# Substitutions in a minibinder against a SitI3 family protein

The target is a SitI3 family protein from Brevibacillus.

Target sequence: MALEYSLLLEDHVLSKDTILDELNKLGYSCEKIECLQLGFTIYDTYEKAGFSLSLLDTSCMAFGYEFEYLPDPFMDKQDLCFRINKFYDWEHAINNMLTIIFNLLAKVQGSAIFECNGETIHLLRRNGVLYINEDTGFWKNEKFLRFVNQFEYEILKAPNQQ

Starting binder sequence: MAFYFEHNGSEYVLESVPDYYDEDYNLYYLYKDGELLYEVRDDSSDLRRVVKIIFARYGLDVRL

In silico complex, binder last:
Amino acid sequence: MALEYSLLLEDHVLSKDTILDELNKLGYSCEKIECLQLGFTIYDTYEKAGFSLSLLDTSCMAFGYEFEYLPDPFMDKQDLCFRINKFYDWEHAINNMLTIIFNLLAKVQGSAIFECNGETIHLLRRNGVLYINEDTGFWKNEKFLRFVNQFEYEILKAPNQQ
Amino acid sequence: MAFYFEHNGSEYVLESVPDYYDEDYNLYYLYKDGELLYEVRDDSSDLRRVVKIIFARYGLDVRL
């Protein structure tokens, strides 16, 4: 069963050039790119960083993500998908992924969700405010929490704690 | 499992069935108004992501 993370974006704030520039700055070559009708997938990072990476235009899709912590579906227009390589060291793959995600969050504006397998929300940005979900246990890893500490953030509360 | 959605006036259903030959995989069946459009084998557990990839690859906005 796959392990997949996404940075879901409510606006068109990412481009292929932005993604390639970020990967190149981090030392990854980008020579194995599959072009899709509504996006692309980069395979170079599968062995070297621990994931394949896709940027999808989801604006024409009439469905969103329903998360327990949100009152309404999150209607993404872009989906930055990370498909984890099961044979790569998990903690290093997550660290490499978070490096990309937080570098991008620092560069682009708008609402975003960081989630796992379409079920677990780890982070929300909305109205310029960053929230983390402590209930998932993901941020109890200090190596991962360090990325969030670069920003001011609040705690995302479950519906029965709002 | 099934994921239902509407797109451009049509009803879509993505159904998943475990692959008997490899428990890491599912067989995914995407229907449009009851007609099977695509049959895909994938190890994702996220039904929305499977639909997103199918739409991104094949451009399912075939009628405007």

All structures and binding effects described here are computed, not measured.

## D24->E

Given D24->E, the model expects essentially unaltered binding. In a binder loop, D24 hydrogen-bonds to the backbone of target M1. The longer glutamate gives up that bond for a salt bridge with target K86, apparently an even trade. The starting binder remains the parent sequence, the design on which each new mutant is built and judged.

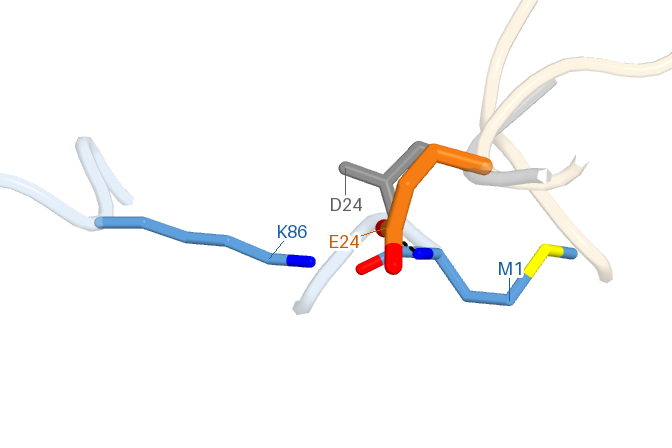
D24->E beside target M1 and K86, with the old side chain in gray, the new one in orange and target residues in blue. The close-ups each come from a single predicted structure, whose polar contacts are dashed; the discussion ignores those that don't recur across predictions.

## K52->R

Compared with the parent sequence, K52->R produces tighter predicted binding. On the binder's helix, K52 lies against target T58, M61, F63 and Y65 and forms salt bridges with target D76 and D79. Arginine preserves these contacts, while its hydrogen bond goes to the backbone of target F63 instead of to Y65.

Nearby, binder R48 gains a salt bridge with target E66, and binder D46 and R49 add contacts with target Y65, although binder H7 loses its bond to target C60. The broader guanidinium group may help settle this whole region. K52->R is carried forward.

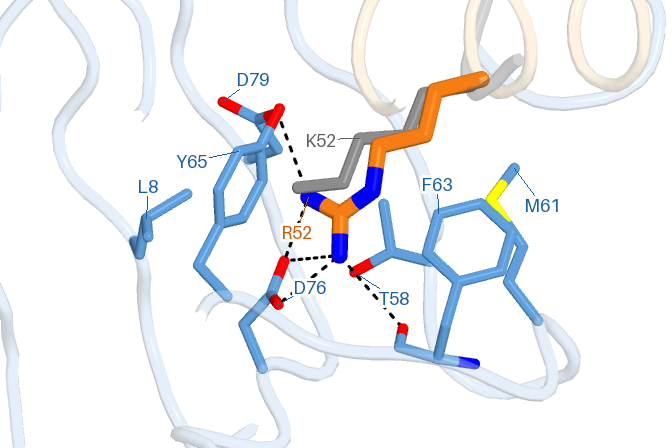
K52->R among target T58, M61, F63, Y65, D76 and D79.

## F5->Y, R48->Q and F55->Y

The model classifies this mutant as affinity-reducing. The new tyrosines keep the old packing, with position 5 on the binder's first strand against target F63 and helix position 55 against target M61. Also on the helix, Q48 retains the hydrogen bond to target G64 but cannot form a salt bridge with target E66. Binder R52 loses contact with target T58 and F63 as well. The missing charge may contribute, but its effect is not isolated.

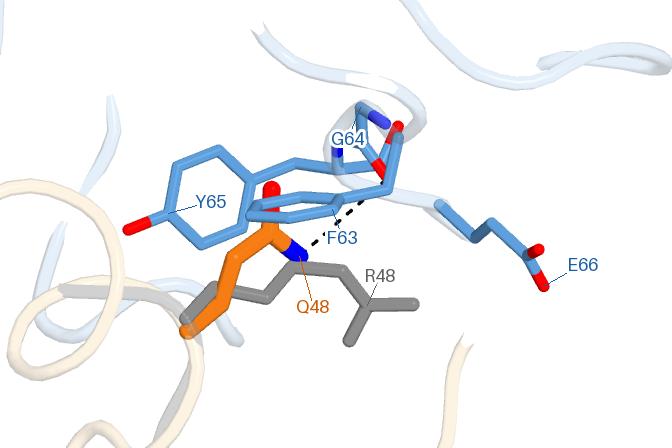
R48->Q beside target F63, G64, Y65 and E66.

## F3->L, D24->E and A56->K

Predicted binding by this mutant trails far behind that of the parent sequence. Beforehand, F3 on the binder's first strand rests on target F63, binder D24 bonds to target M1, and helix residue A56 makes backbone hydrogen bonds with target Q37 and L38. The mutant cannot be placed reliably, so its contacts are unknown. D24->E was neutral alone, which points toward lost aromatic packing at position 3, crowding by lysine at 56, or both.

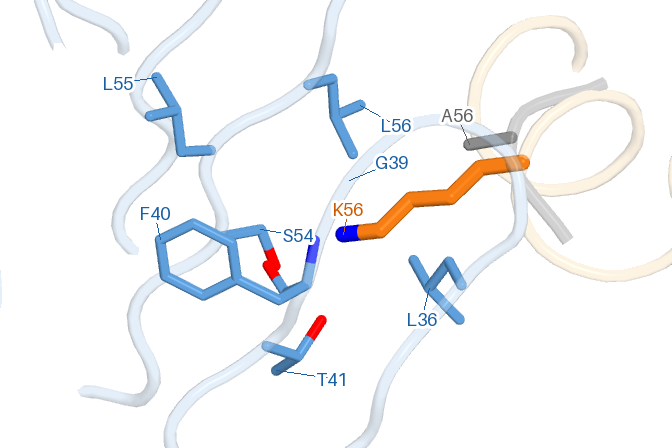
A56->K, with the mutant laid onto the parent's pose, near target L36, G39, F40, T41, S54, L55 and L56.

## R52->S, R57->H and L60->F

These substitutions are expected to weaken binding greatly. Serine at binder position 52 only grazes the target and loses the salt bridges with target D76 and D79. Further along the helix, H57 still meets target L36 but loses the bridge with target E34. In the following loop, F60 keeps contact with target C60 but leaves L38. Stripping positive charges from a helix that faces acidic residues is a likely cause.

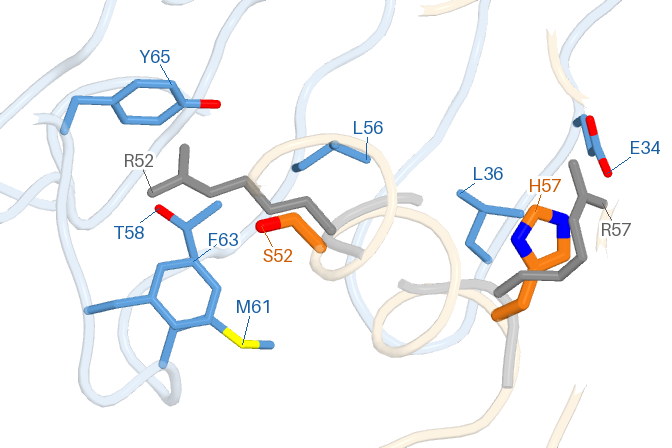
R52->S and R57->H with target E34, L36, L56, T58, M61, F63 and Y65.

## L60->F

With L60->F alone, the model expects about the same binding. The binder's leucine touches target L38 and C60, whereas phenylalanine touches target C60 and M61, exchanging one hydrophobic contact for another. This suggests that the previous mutant suffered mainly from its helix substitutions. The parent sequence keeps L60.

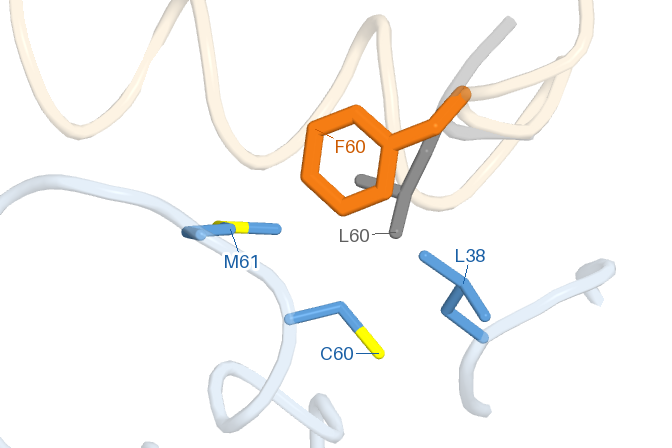
L60->F beside target L38, C60 and M61.

## D24->E with R52 in place

Against the parent sequence that now carries R52, D24->E produces equivalent predicted binding. This time glutamate holds both the hydrogen bond to target M1 and a salt bridge with target K86, and binder L60 gains contact with target M61. Extra contacts need not bring a gain, perhaps because pairing flexible charged groups costs them hydration and freedom. D24 is retained.

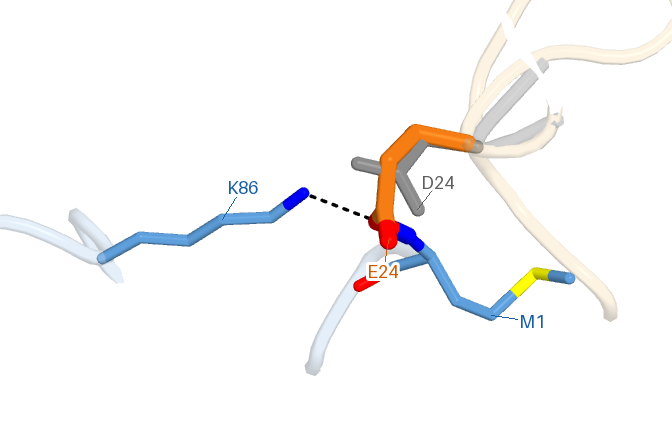
D24->E near target M1 and K86.

## Y12->W

The Y12->W mutant is predicted to be affinity-neutral. Position 12 lies on the binder's second strand, where neither aromatic residue makes lasting contact with the target. Binder L60 loses contact with target C60, at no evident cost. The substitution is not kept.

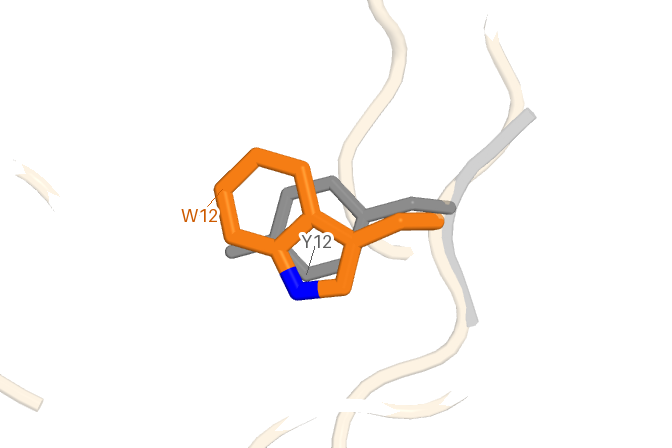
Y12->W, with no target residue close enough to be drawn.

## L37->V

Modelled binding by the L37->V mutant resembles that of the parent sequence. On the binder's fourth strand, neither leucine nor the smaller valine steadily engages the target, which probably explains the indifference. The parent sequence is unchanged.

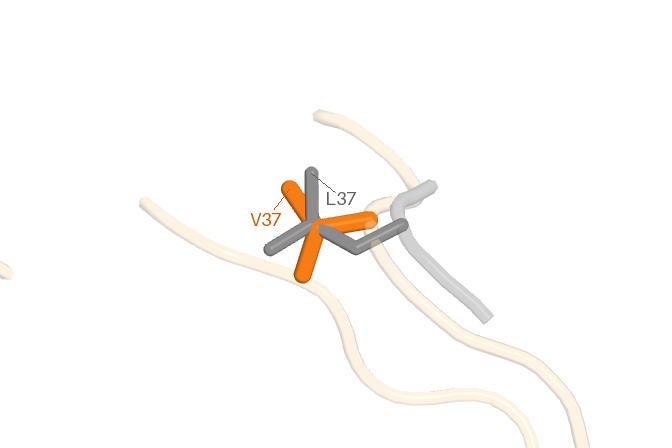
L37->V in the binder, with no target residue near enough to show.

## D42->N

D42->N is expected to leave binding much as it is. D42, also on the binder's fourth strand, forms a salt bridge with target R83, which neutral asparagine merely brushes. Binder A56 meanwhile gains contact with target L56. The bridge seems dispensable, possibly because binder D43 also pairs with that arginine. D42 stays.

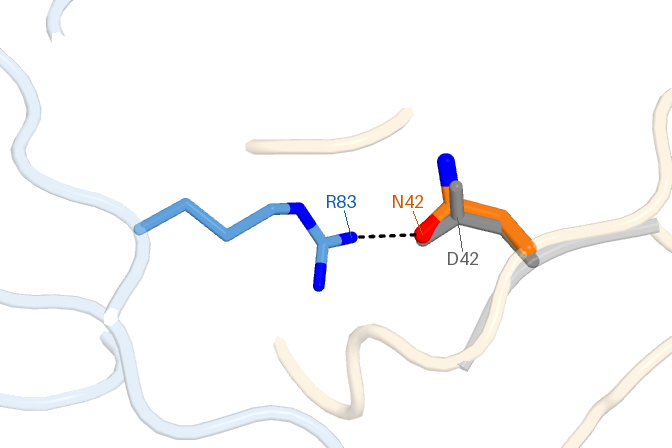
D42->N beside target R83.

## R49->Q, R52->K and R57->E

Given these three helix substitutions, the model expects diminished binding. Binder Q49 hydrogen-bonds to target Y65 and D79 but gives up arginine's bond to target S6 and salt bridge with target E115. K52 reverses the earlier favorable substitution, and the bridge from binder R48 to target E66 disappears. Binder E57 puts a negative charge beside target E34, turning attraction into likely repulsion. Any of the three could contribute.

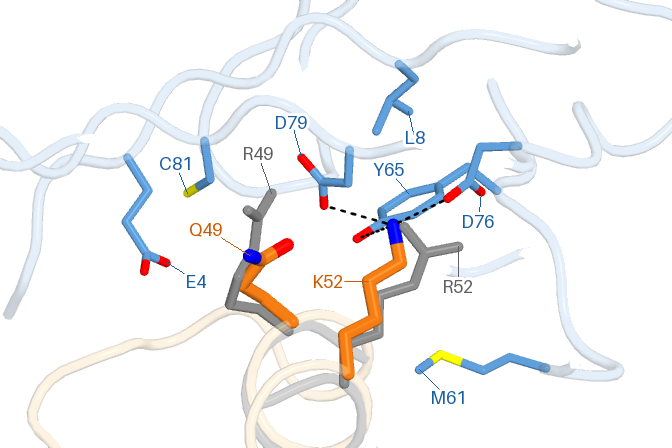
R52->K and R49->Q among target E4, M61, Y65, D76, D79 and C81.

## E23->F, D46->R and G59->D

Compared with the parent sequence, these loop substitutions produce far looser predicted binding. Binder D46 hydrogen-bonds to and rests against target Y65, despite lying near the like charge of target E115. Arginine gains a salt bridge with target E4 but abandons Y65, and binder F3 and F5 both come away from target F63.

Binder F23 makes no lasting contact, while binder D59 adds packing against target Q37 and L38. A locally attractive charge pair may come at the price of a shifted interface, though position 46 is not tested alone.

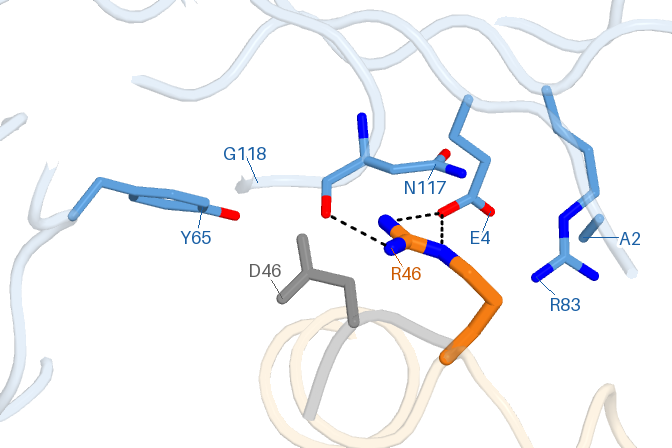
D46->R among target A2, E4, Y65, R83, N117 and G118.

## A56->H

The model classes A56->H as affinity-reducing. Alanine on the binder's helix sits close enough for backbone hydrogen bonds with both target Q37 and L38. Histidine adds contacts with target L56 and D57 but loses the bond to L38. Binder Y58 also loses its bond to target Q37, and binder L60 its contact with target C60. The bulky ring probably disturbs a close backbone fit, so A56 stays.

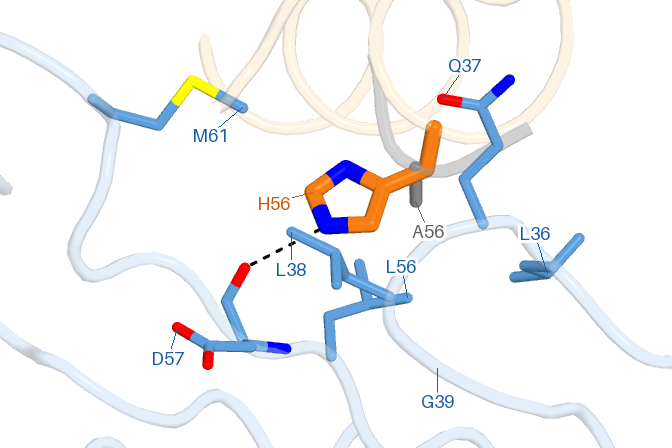
A56->H among target L36, Q37, L38, L56 and D57.

## D24->V, D46->F and V51->I

Predicted binding by this mutant falls far short of that of the parent sequence. Binder V24 loses the hydrogen bond to target M1, and binder F46 keeps contact with target N117 but not Y65. On the helix, I51 meets target F63 just as valine does. Binder F5 leaves target F63 and binder R48 loses its bridge with target E66, and new backbone bonds from binder V62 do not appear to compensate. Once more, replacing D46 accompanies disruption around the target's F63 to E66 loop.

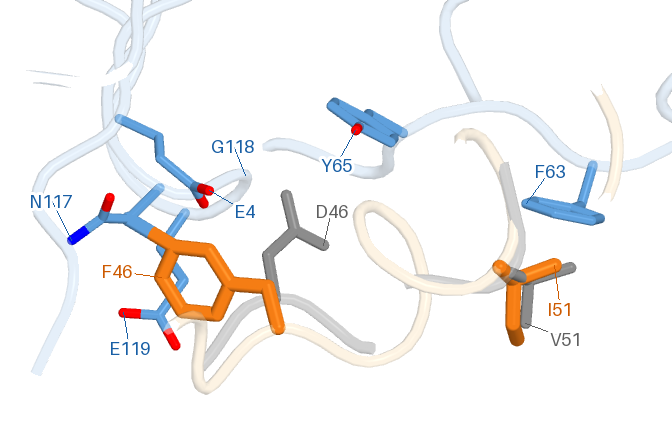
D46->F and V51->I with target E4, F63, Y65, N117 and G118.

## H7->Q, R49->K and L60->F

Together, these substitutions are expected to improve binding. On the binder's first strand, H7 hardly reaches the target, whereas Q7 lies against target A62 and hydrogen-bonds to its backbone. On the helix, K49 gives up packing against target E4 but keeps the bonds to target S6, Y65 and E115 and adds a salt bridge with target D79. Loop residue F60 covers target M61 as well as L38 and C60. Binder R52 loses its hydrogen bond to target F63.

Since L60->F was neutral alone, the gain probably involves Q7, K49 or their interplay with F60. All three enter the parent sequence.

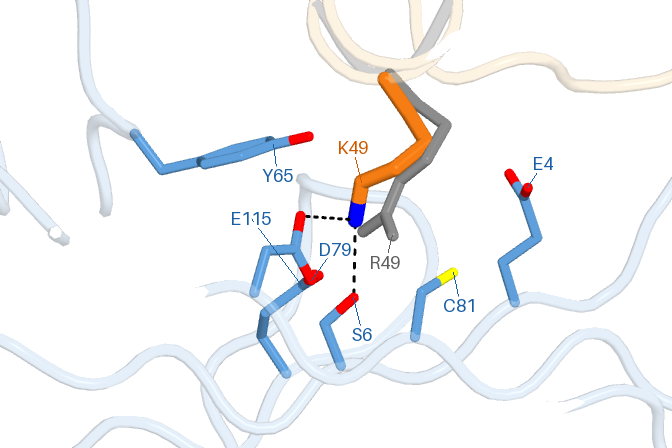
R49->K among target E4, S6, Y65, D79, C81 and E115.

## F3->L, D42->E and D46->K

For this mutant, the model expects sharply diminished binding. Binder E42 preserves the salt bridge with target R83, but binder L3 no longer reaches target F63, and binder K46 loses aspartate's hydrogen bonds to target Y65 and G118. Binder F5 and Q7 also detach from target F63 and A62. Removing the like-charge pairing with target E4 and E115 seems not to repay the lost bonds and strand packing.

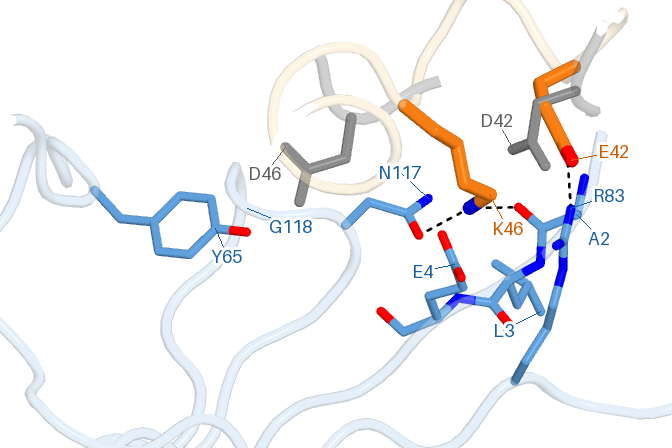
D46->K and D42->E with target A2, E4, Y65, R83, N117 and G118.

## R52->A, R57->F and Y58->W

Relative to the parent sequence, these helix substitutions give much looser computed binding. Binder A52 touches only target M61, losing both salt bridges and most of arginine's packing. Binder F57 still meets target L36 but cannot pair with target E34, and binder W58 loses the backbone hydrogen bond to target Q37. As with R52->S and R57->H, the result suggests that this surface needs long, positive side chains.

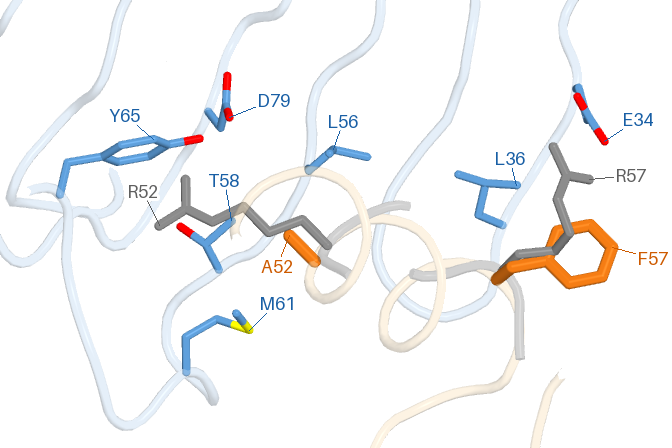
R52->A and R57->F with target E34, L36, T58, M61, Y65 and D79.

## S45->P

The predicted classification for S45->P is affinity-neutral. Serine in this binder loop only skims target M1 and N117, while proline rests against both and against target A2. The added packing brings no clear benefit, and the contacts do not explain why. S45 is retained.

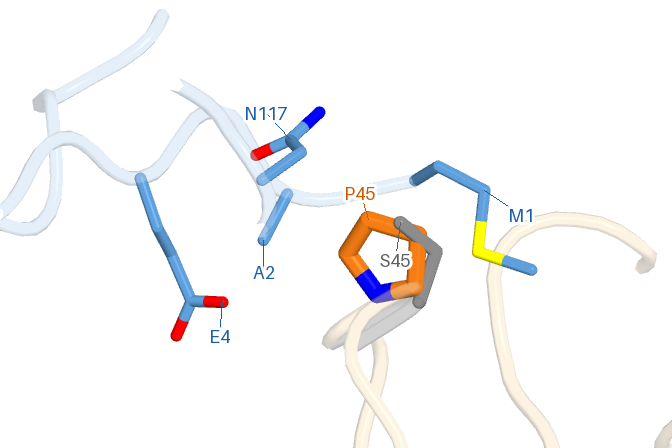
S45->P beside target M1, A2, E4 and N117.

## E6->M, D43->N and S44->N

Modelled binding by this mutant lags far behind that of the parent sequence. Position 6 on the binder's first strand scarcely meets target A62 with either residue. In the binder loop, N44 still hydrogen-bonds to target E4, and N43 keeps its backbone bond with target A2, but the salt bridge to target R83 becomes a hydrogen bond. Binder D24 and D46 also lose bonds to target M1 and G118. The lost charge at 43 may matter, though these modest changes do not fully explain so large a drop.

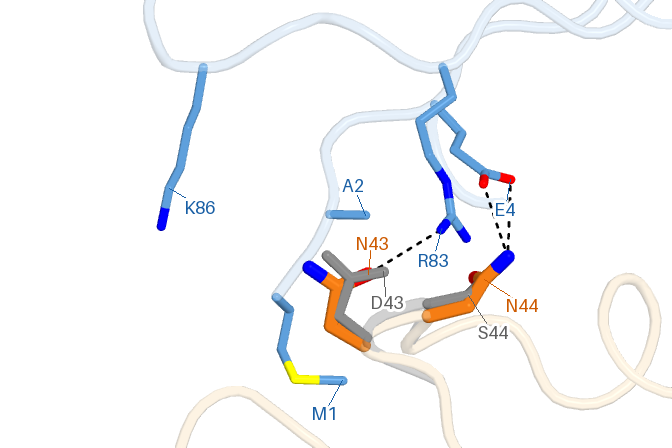
D43->N and S44->N with target M1, A2, E4, R83 and K86.

## The resulting design and what the target wants

The best design carries H7->Q, R49->K, K52->R and L60->F. It is predicted to bind far better than the starting binder, with a confidently modelled interface.

Final binder sequence: MAFYFEQNGSEYVLESVPDYYDEDYNLYYLYKDGELLYEVRDDSSDLRKVVRIIFARYGFDVRL

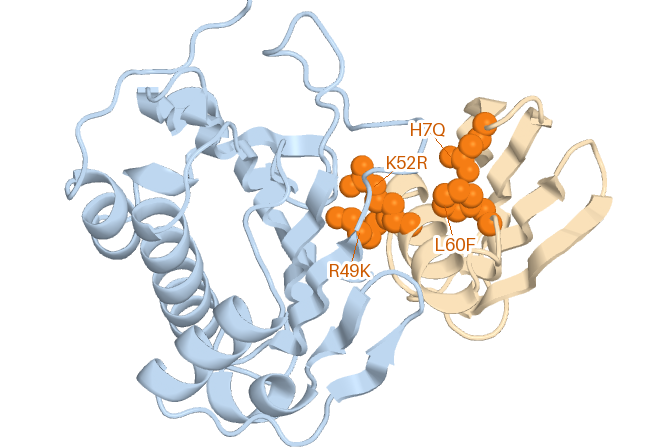
The whole final complex, with the target in pale blue, the binder in pale orange and side chains that differ from the start as orange spheres.

The predictions favor a binder helix that offers long, positive side chains to the target's acidic residues. The clearest case is binder position 52, where arginine outperforms lysine, pairing with target D76 and D79 while lying against target M61, F63 and Y65. Binder R48 pairs with target E66, binder K49 with target D79 and E115, and binder R57 with target E34, though support for these comes from combined substitutions. At binder position 56, small alanine is favored, apparently allowing close backbone contact with target Q37 and L38.

Around the helix, the favored design covers target F63 with binder F3, F5 and V51, covers target M61 with binder F55 and F60, and reaches the backbone of target A62 with binder Q7. It also keeps two loop aspartates, D43 facing target R83 and D46 bonding to target Y65 and G118.

The predictions argue against removing the helix's positive charges or adding bulk at binder position 56. Every mutant that replaces binder F3, D43 or D46 fares far worse, although each carries other substitutions too. The single substitutions at binder positions 12, 24, 37, 42 and 45 make little difference, so preserving the central contacts is favored over adding new ones at the edge.